# Arg92 and its surroundings: an antibody Fv against a GNAT acetyltransferase

One arginine stands out on the target, a GNAT family acetyltransferase from Echinicola: it projects from a helix and meets three acidic side chains of the starting antibody. All structures here are predicted, and every effect on binding is a judgment drawn from a model's rating of the interface, with nothing measured.

Target: MTDQVTIRCGAESMDVHAVHQYLSEVSYWARDIDFKKVQDSIEHSFCAGAFIGNEQVGFVRAVTDYTTFAWVSDVYILEEFSGKGIGQQMLREFLGQEWFGDLRRVMLATKDAHSLYEKFDFMPLDKPEMFMQVLSDKFTLL

Starting Fv: VH: QVQLVQSGAEVKKPGASVKVSCKAFGYTFTSSNIHWVRQAPGQGLEWVGWINPYYGKTNYAQKFQGRVTMTRDTSISTAYMELSRLRSDDTAVYYCARKSYYLLELGIWGQGTMVTVSS VL: DIQMTQSPSSVSASVGDRVTIACRASESIGTDVNWYQQRPGKAPQLLIYAASKLLSGVPSRFSGSGSGTDFTLTINSLQPEDFATYYCQQDFSTHYTFGGGTKLEIK

Here is the predicted structure of the unmutated complex.
Amino acid sequence: MTDQVTIRCGAESMDVHAVHQYLSEVSYWARDIDFKKVQDSIEHSFCAGAFIGNEQVGFVRAVTDYTTFAWVSDVYILEEFSGKGIGQQMLREFLGQEWFGDLRRVMLATKDAHSLYEKFDFMPLDKPEMFMQVLSDKFTLL
Amino acid sequence: QVQLVQSGAEVKKPGASVKVSCKAFGYTFTSSNIHWVRQAPGQGLEWVGWINPYYGKTNYAQKFQGRVTMTRDTSISTAYMELSRLRSDDTAVYYCARKSYYLLELGIWGQGTMVTVSS
Amino acid sequence: DIQMTQSPSSVSASVGDRVTIACRASESIGTDVNWYQQRPGKAPQLLIYAASKLLSGVPSRFSGSGSGTDFTLTINSLQPEDFATYYCQQDFSTHYTFGGGTKLEIK
Repeated sequence: MTDQVTIRCGAESMDVHAVHQYLSEVSYWARDIDFKKVQDSIEHSFCAGAFIGNEQVGFVRAVTDYTTFAWVSDVYILEEFSGKGIGQQMLREFLGQEWFGDLRRVMLATKDAHSLYEKFDFMPLDKPEMFMQVLSDKFTLL
Repeated sequence: QVQLVQSGAEVKKPGASVKVSCKAFGYTFTSSNIHWVRQAPGQGLEWVGWINPYYGKTNYAQKFQGRVTMTRDTSISTAYMELSRLRSDDTAVYYCARKSYYLLELGIWGQGTMVTVSS
Repeated sequence: DIQMTQSPSSVSASVGDRVTIACRASESIGTDVNWYQQRPGKAPQLLIYAASKLLSGVPSRFSGSGSGTDFTLTINSLQPEDFATYYCQQDFSTHYTFGGGTKLEIK
């Protein structure tokens, strides 16, 4: 079947070079990120990727302890493959892991994909003032 | 156990409105969307819309835009679907269903509410 | 809205037969198809989600396949309790739609 999308899970299944290329060169949130940082982030996250053949066309990861909390990050689909439902298919496999249902809180930040995540029960924070952060002055993007 | 329990059968005249309730048990009511699906006698299933019970956000099938209103009361874990300007072809069993948590498919269904519209 | 065209509208079969029900989407929807069984007088029940994933507790004689626009539900070795109406449904869009249904009757 030509052009069939498959979803692969696990850090070992990710094409780290493809993910780095997208994050460093295309993403608005991780522009110029170092390859080692991407490699390390993948190794310490639960990951899923969308593939056509051996080409990785999408990515998602969660920083998680598998039991209390997950931070979903670095979600993308390559532009030429966007609008085809691949992101939804990938998120369905990713969030469909049984242990996600046991977490107290699953969080993400998004600039412009709210409608997609709302389909999967993500909602804006009702008490955002309960969350605090320290932003590194090395971070130069949104 | 997780379940959805709906209000009883209704008989209405054309031009009236009907409001069907759907009470949730066994889970956090605000954690997942409630969908409404109807089925005319001897016919197939027809999606009406959904409501997010946390924020009250709704999404309706185009056919029902302007005639359907979905609301909820979180204090009693109950969702509502109101259909106005009833016609005889609105006669149907109306189901509420909860989508699977974190997913999209409709895993839990209410027992259905028969609404009959007759002159 | 995405239209789901289901065929056949009815099928007669004997216990032990293999039955295949088809569903076609009006546009490509990946694997975002679910299958429901509805017995007379009862609410629908989910059998298969994401085109091919069997819900826990559903007998292994049920299987689903397909991607893109063409999807199938297959029942191997039909049993008396499988006499029901079956619906496909897409959840690719925020506006869900159902197929017209396939009534499975015992010869």

Binder residues are marked VH or VL and numbered sequentially along each chain; unmarked residues belong to the target. The arginine, Arg92, forms salt bridges with VH Glu105, VL Asp32 and VL Asp91. Each round is compared with the baseline, the best design up to that point.

## CDR-L1 and CDR-H2

What does VL G30N do in CDR-L1?

It ranks far better and becomes the baseline. The glycine only grazes Gln89, whereas asparagine makes a hydrogen bond to the backbone of Lys84. Its amide probably helps by tying the light chain to the target loop that precedes the Arg92 helix.

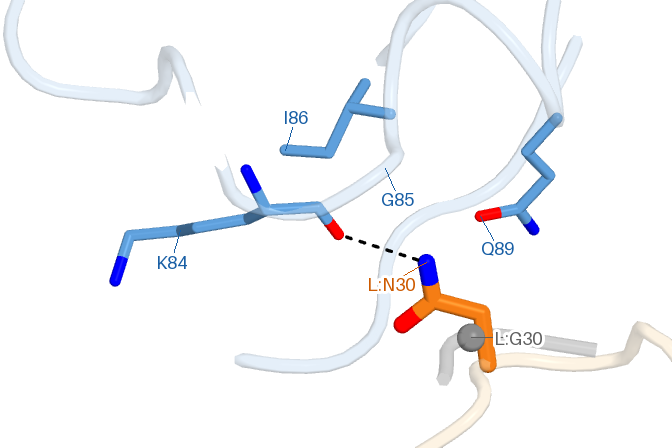
VL G30N beside Lys84, Gly85 and Gln89, with the old side chain in gray, the new one in orange and target residues in blue. Here and below, any dashes link polar atoms that lie close in one sampled model; only those that persist from model to model count as bonds in the text.

How does VH N52K fare in CDR-H2?

The design ranks better, and the replacement is kept. Asparagine has no steady partner on the target, but the longer lysine reaches the backbone of Glu118 with a hydrogen bond. VL Phe92 also gains packing against Lys84. Reach seems to be the advantage, and a positive charge may suit the neighborhood of a glutamate.

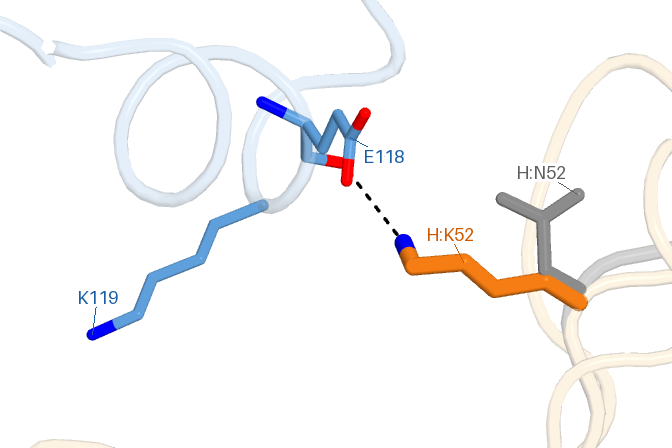
VH N52K with Glu118 and Lys119.

## The middle of CDR-H3

What follows from VH L104W?

This variant ranks far worse. Leucine nestles against Gln88, Arg92, Lys119 and Phe120. With tryptophan the complex cannot be placed reliably, so there are no new contacts to read. The double ring is plausibly too large for the space the leucine fills.

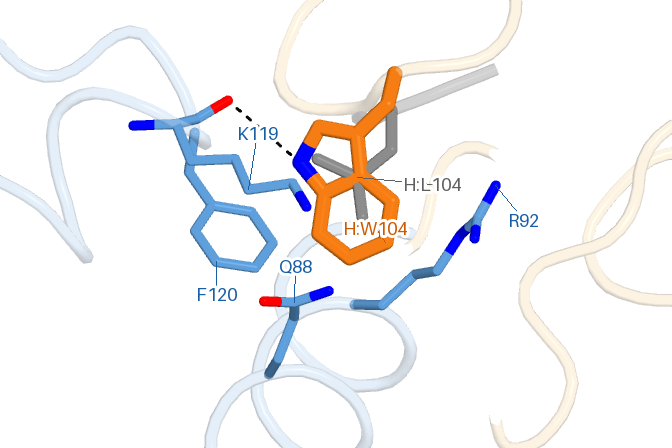
VH L104W among Gln88, Arg92, Lys119 and Phe120.

And VH L103I, one position earlier?

It too ranks far worse. Leucine brushes Arg92, Gly96, Lys119, Phe120 and Asp121, while isoleucine holds no lasting contact. VL Phe92 and VL Thr94 gain contacts with Lys119, but VH Ser32 loses a hydrogen bond to Asp121. Isoleucine branches next to the backbone, which may strain this part of the loop.

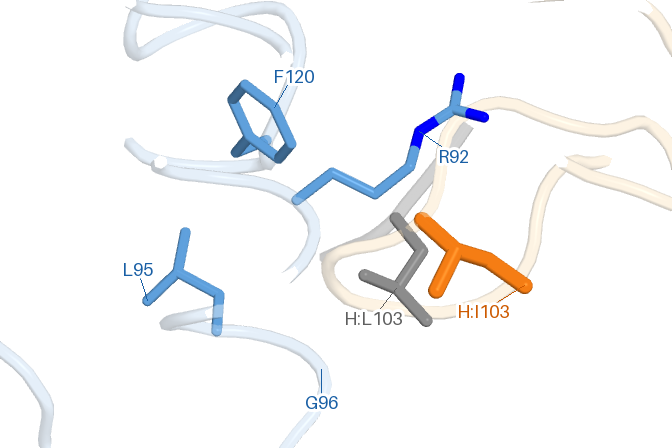
VH L103I near Arg92, Leu95, Gly96 and Phe120.

What about VH L103G at the same site?

Glycine ranks better and joins the baseline. It makes only glancing contact with Lys119, Phe120 and Asp121, so no new interaction explains the gain. The loop may simply benefit more from backbone freedom or extra room than from a loosely engaged leucine.

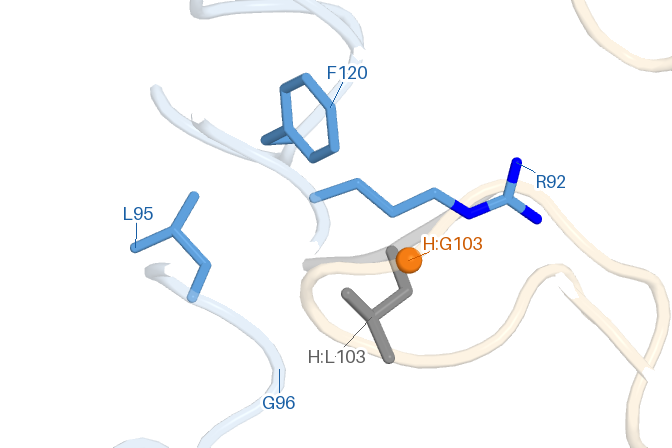
VH L103G near Arg92, Leu95, Gly96 and Phe120.

Where does VH Y102L leave the design?

It ranks better and is carried forward. Tyrosine lies against Leu95 and Phe100, and its backbone hydrogen-bonds to Asp121. Leucine keeps the Phe100 contact and that bond. Elsewhere, VL Phe92 gains a backbone hydrogen bond to Lys119, and VH Ser32 loses its bond to Asp121. A smaller nonpolar side chain may settle more easily against this hydrophobic patch.

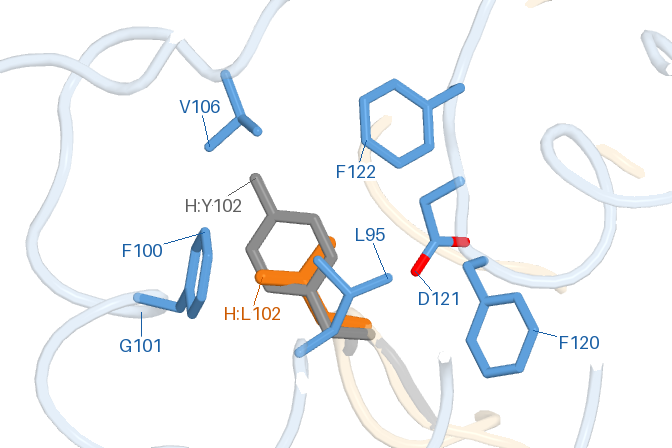
VH Y102L with Leu95, Phe100, Val106 and Asp121.

## CDR-H3 at Arg92 and Phe100

What is the effect of VH E105N?

The result ranks worse than the baseline. Glutamate forms a salt bridge with Arg92, while the shorter, neutral asparagine finds no steady contact. VL Asn34 also loses its hydrogen bond to the arginine. VL Asp32 gains some packing there, apparently too little to replace the charge pair.

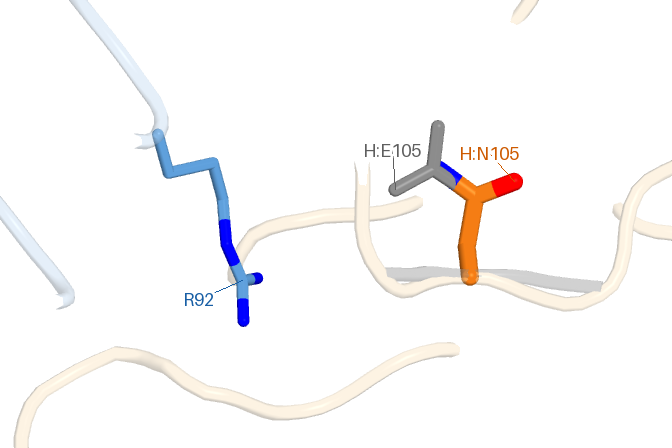
VH E105N and Arg92.

How does VH L102R compare?

Arginine ranks worse, so leucine stays. The backbone bond to Asp121 survives, but packing on Phe100 gives way to a hydrogen bond with that residue's backbone. VH Ser32 regains Asp121, while VH Tyr55 loses its packing on Met123 and VL Phe92 its bond to Lys119. A long, charged side chain seems a poorer match for this nonpolar spot.

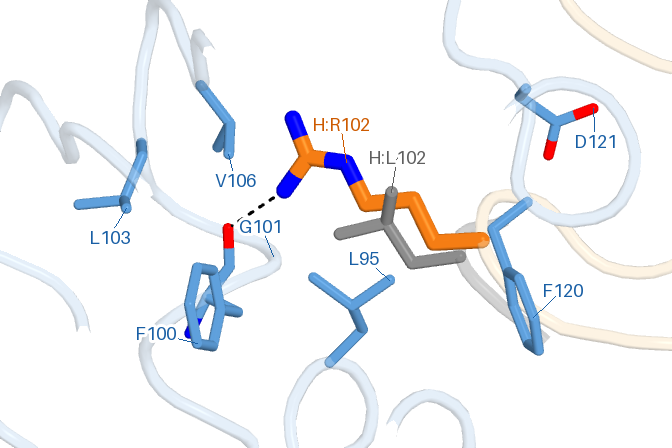
VH L102R with Leu95, Phe100, Gly101 and Asp121.

## The acidic residues around Arg92

What happens with VL D32E in CDR-L1?

It ranks about the same, and the baseline keeps aspartate. Both acids form the salt bridge with Arg92, though glutamate lacks the hydrogen bond to Gln88. This suggests that charge matters more here than exact length.

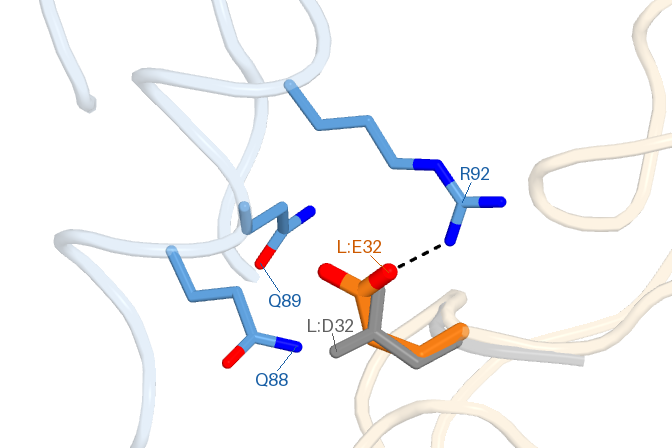
VL D32E facing Gln88, Gln89 and Arg92.

And with VL D32L?

That replacement ranks worse. Leucine rests against Gln88, Gln89 and Arg92 but can make neither of the aspartate's polar interactions. The change spreads: VL Asn34, VL Ala50 and VL Asp91 lose their hydrogen bond, packing and salt bridge with Arg92, respectively, although VL Tyr49 gains packing on it. Nonpolar contact appears to be a poor substitute for this network.

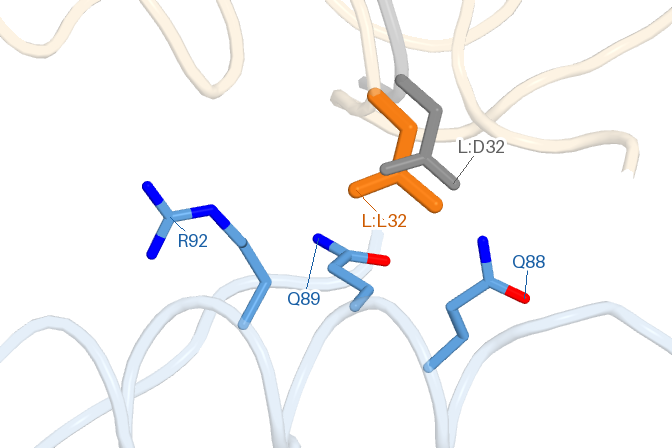
VL D32L facing Gln88, Gln89 and Arg92.

Back in CDR-H3, what does VH E105S bring?

Serine ranks far worse. The Arg92 salt bridge disappears, and the short side chain has no stable partner. In CDR-H2, VH Lys52, VH Tyr54 and VH Tyr55 lose contacts with Glu118, Asp126 and Met123, respectively. New ones form at Asp121, Val106 and Gly96, hinting that the Fv shifts once this anchor is gone.

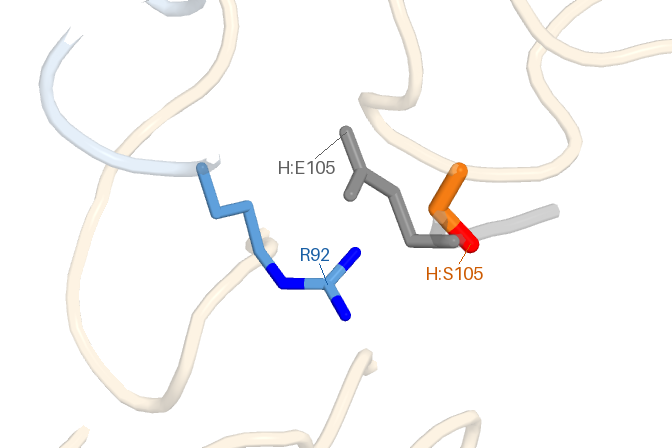
VH E105S and Arg92.

## CDR-H3, CDR-L3 and the CDR-H2 edge

How does the round with VH L102I turn out?

The variant ranks far worse. Isoleucine touches Leu95 as well as Phe100, and VH Ser32 regains its bond to Asp121, but the backbone hydrogen bond from VH position 102 to Asp121 is lost. Tyrosine, leucine and arginine all keep that bond, so branching close to the main chain may be pulling it out of line.

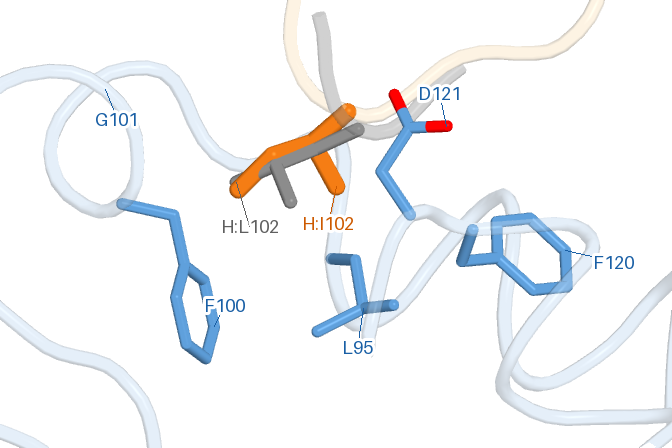
VH L102I with Leu95, Phe100 and Asp121.

What comes of VL D91Y in CDR-L3?

A design that ranks far worse. Tyrosine retains the backbone hydrogen bond to Gln88 but gives up the salt bridge with Arg92. VL Tyr49 gains packing on the arginine, while VH Tyr54 loses Asp126 and VH Lys57 loses its salt bridge with Glu118. Lost charge and added bulk could both contribute, and this round cannot separate them.

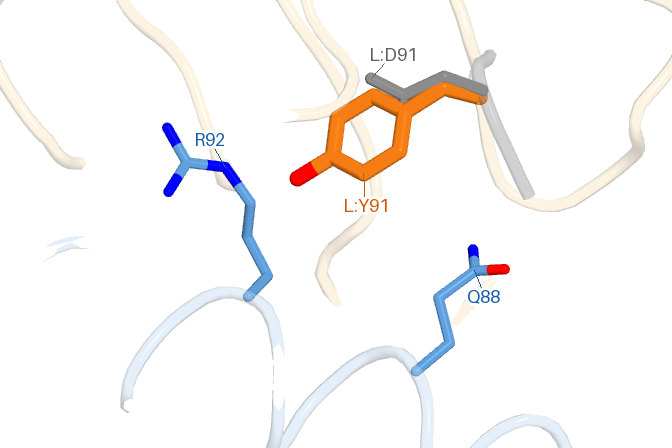
VL D91Y beside Gln88 and Arg92.

Where does VH G103D stand?

It ranks far worse than the glycine baseline. Glycine lightly touches Lys119, Phe120 and Asp121; with aspartate, the prediction settles on no trustworthy arrangement. Crowding or repulsion from Asp121 is possible, but there are no contacts to confirm either.

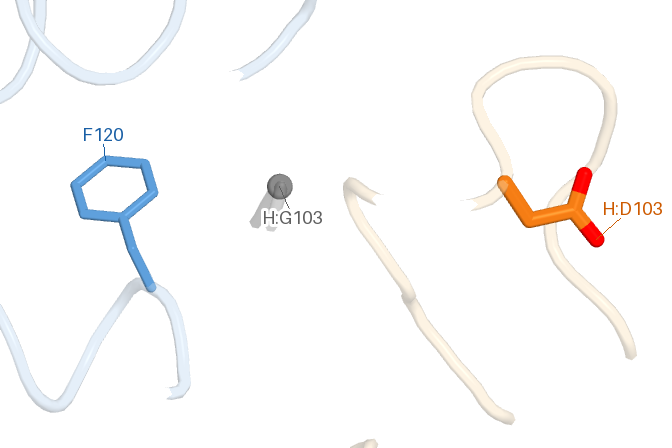
VH G103D near Phe120, with the variant laid onto the earlier design's pose.

What does VH Y54V do in CDR-H2?

The ranking is essentially unchanged, and tyrosine stays. It packs against Met123 and Asp126 and hydrogen-bonds to the latter, whereas valine keeps only the Met123 contact. The interactions with Asp126 therefore seem to add little.

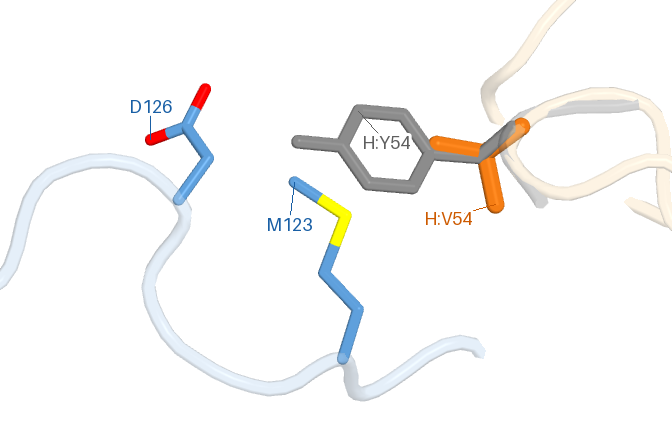
VH Y54V with Met123 and Asp126.

## The whole interface

The best design combines VL G30N with VH N52K, VH Y102L and VH L103G. It ranks far better than the start, and its interface is predicted with confidence.

Final Fv: VH: QVQLVQSGAEVKKPGASVKVSCKAFGYTFTSSNIHWVRQAPGQGLEWVGWIKPYYGKTNYAQKFQGRVTMTRDTSISTAYMELSRLRSDDTAVYYCARKSYLGLELGIWGQGTMVTVSS VL: DIQMTQSPSSVSASVGDRVTIACRASESINTDVNWYQQRPGKAPQLLIYAASKLLSGVPSRFSGSGSGTDFTLTINSLQPEDFATYYCQQDFSTHYTFGGGTKLEIK

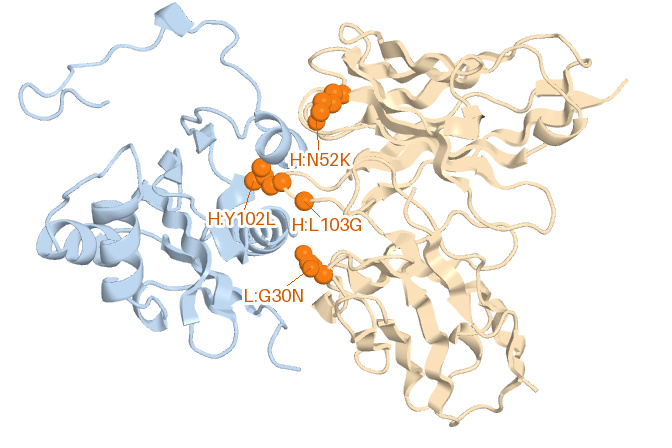
The final complex, with the target in pale blue, the binder in pale orange and side chains that differ from the start as orange spheres.

The predictions favor a binder that surrounds Arg92 with negative charge from VH Glu105, VL Asp91 and either acid at VL position 32. In CDR-H3 they favor leucine at VH 104 against Phe120 and its neighbors, glycine at VH 103, and leucine at VH 102, which packs against Phe100 while its backbone bonds to Asp121. At the flanks, they reward hydrogen-bond donors that reach the target's backbone: VL Asn30 at Lys84 and Gly85, and VH Lys52 at Glu118. VH position 54 is more tolerant, accepting tyrosine or valine against Met123.

For predicted binding, the changes to avoid are removing any of the three acids around Arg92, placing isoleucine at VH 102 or 103, introducing arginine at VH 102 or aspartate at VH 103, and enlarging VH Leu104 to tryptophan.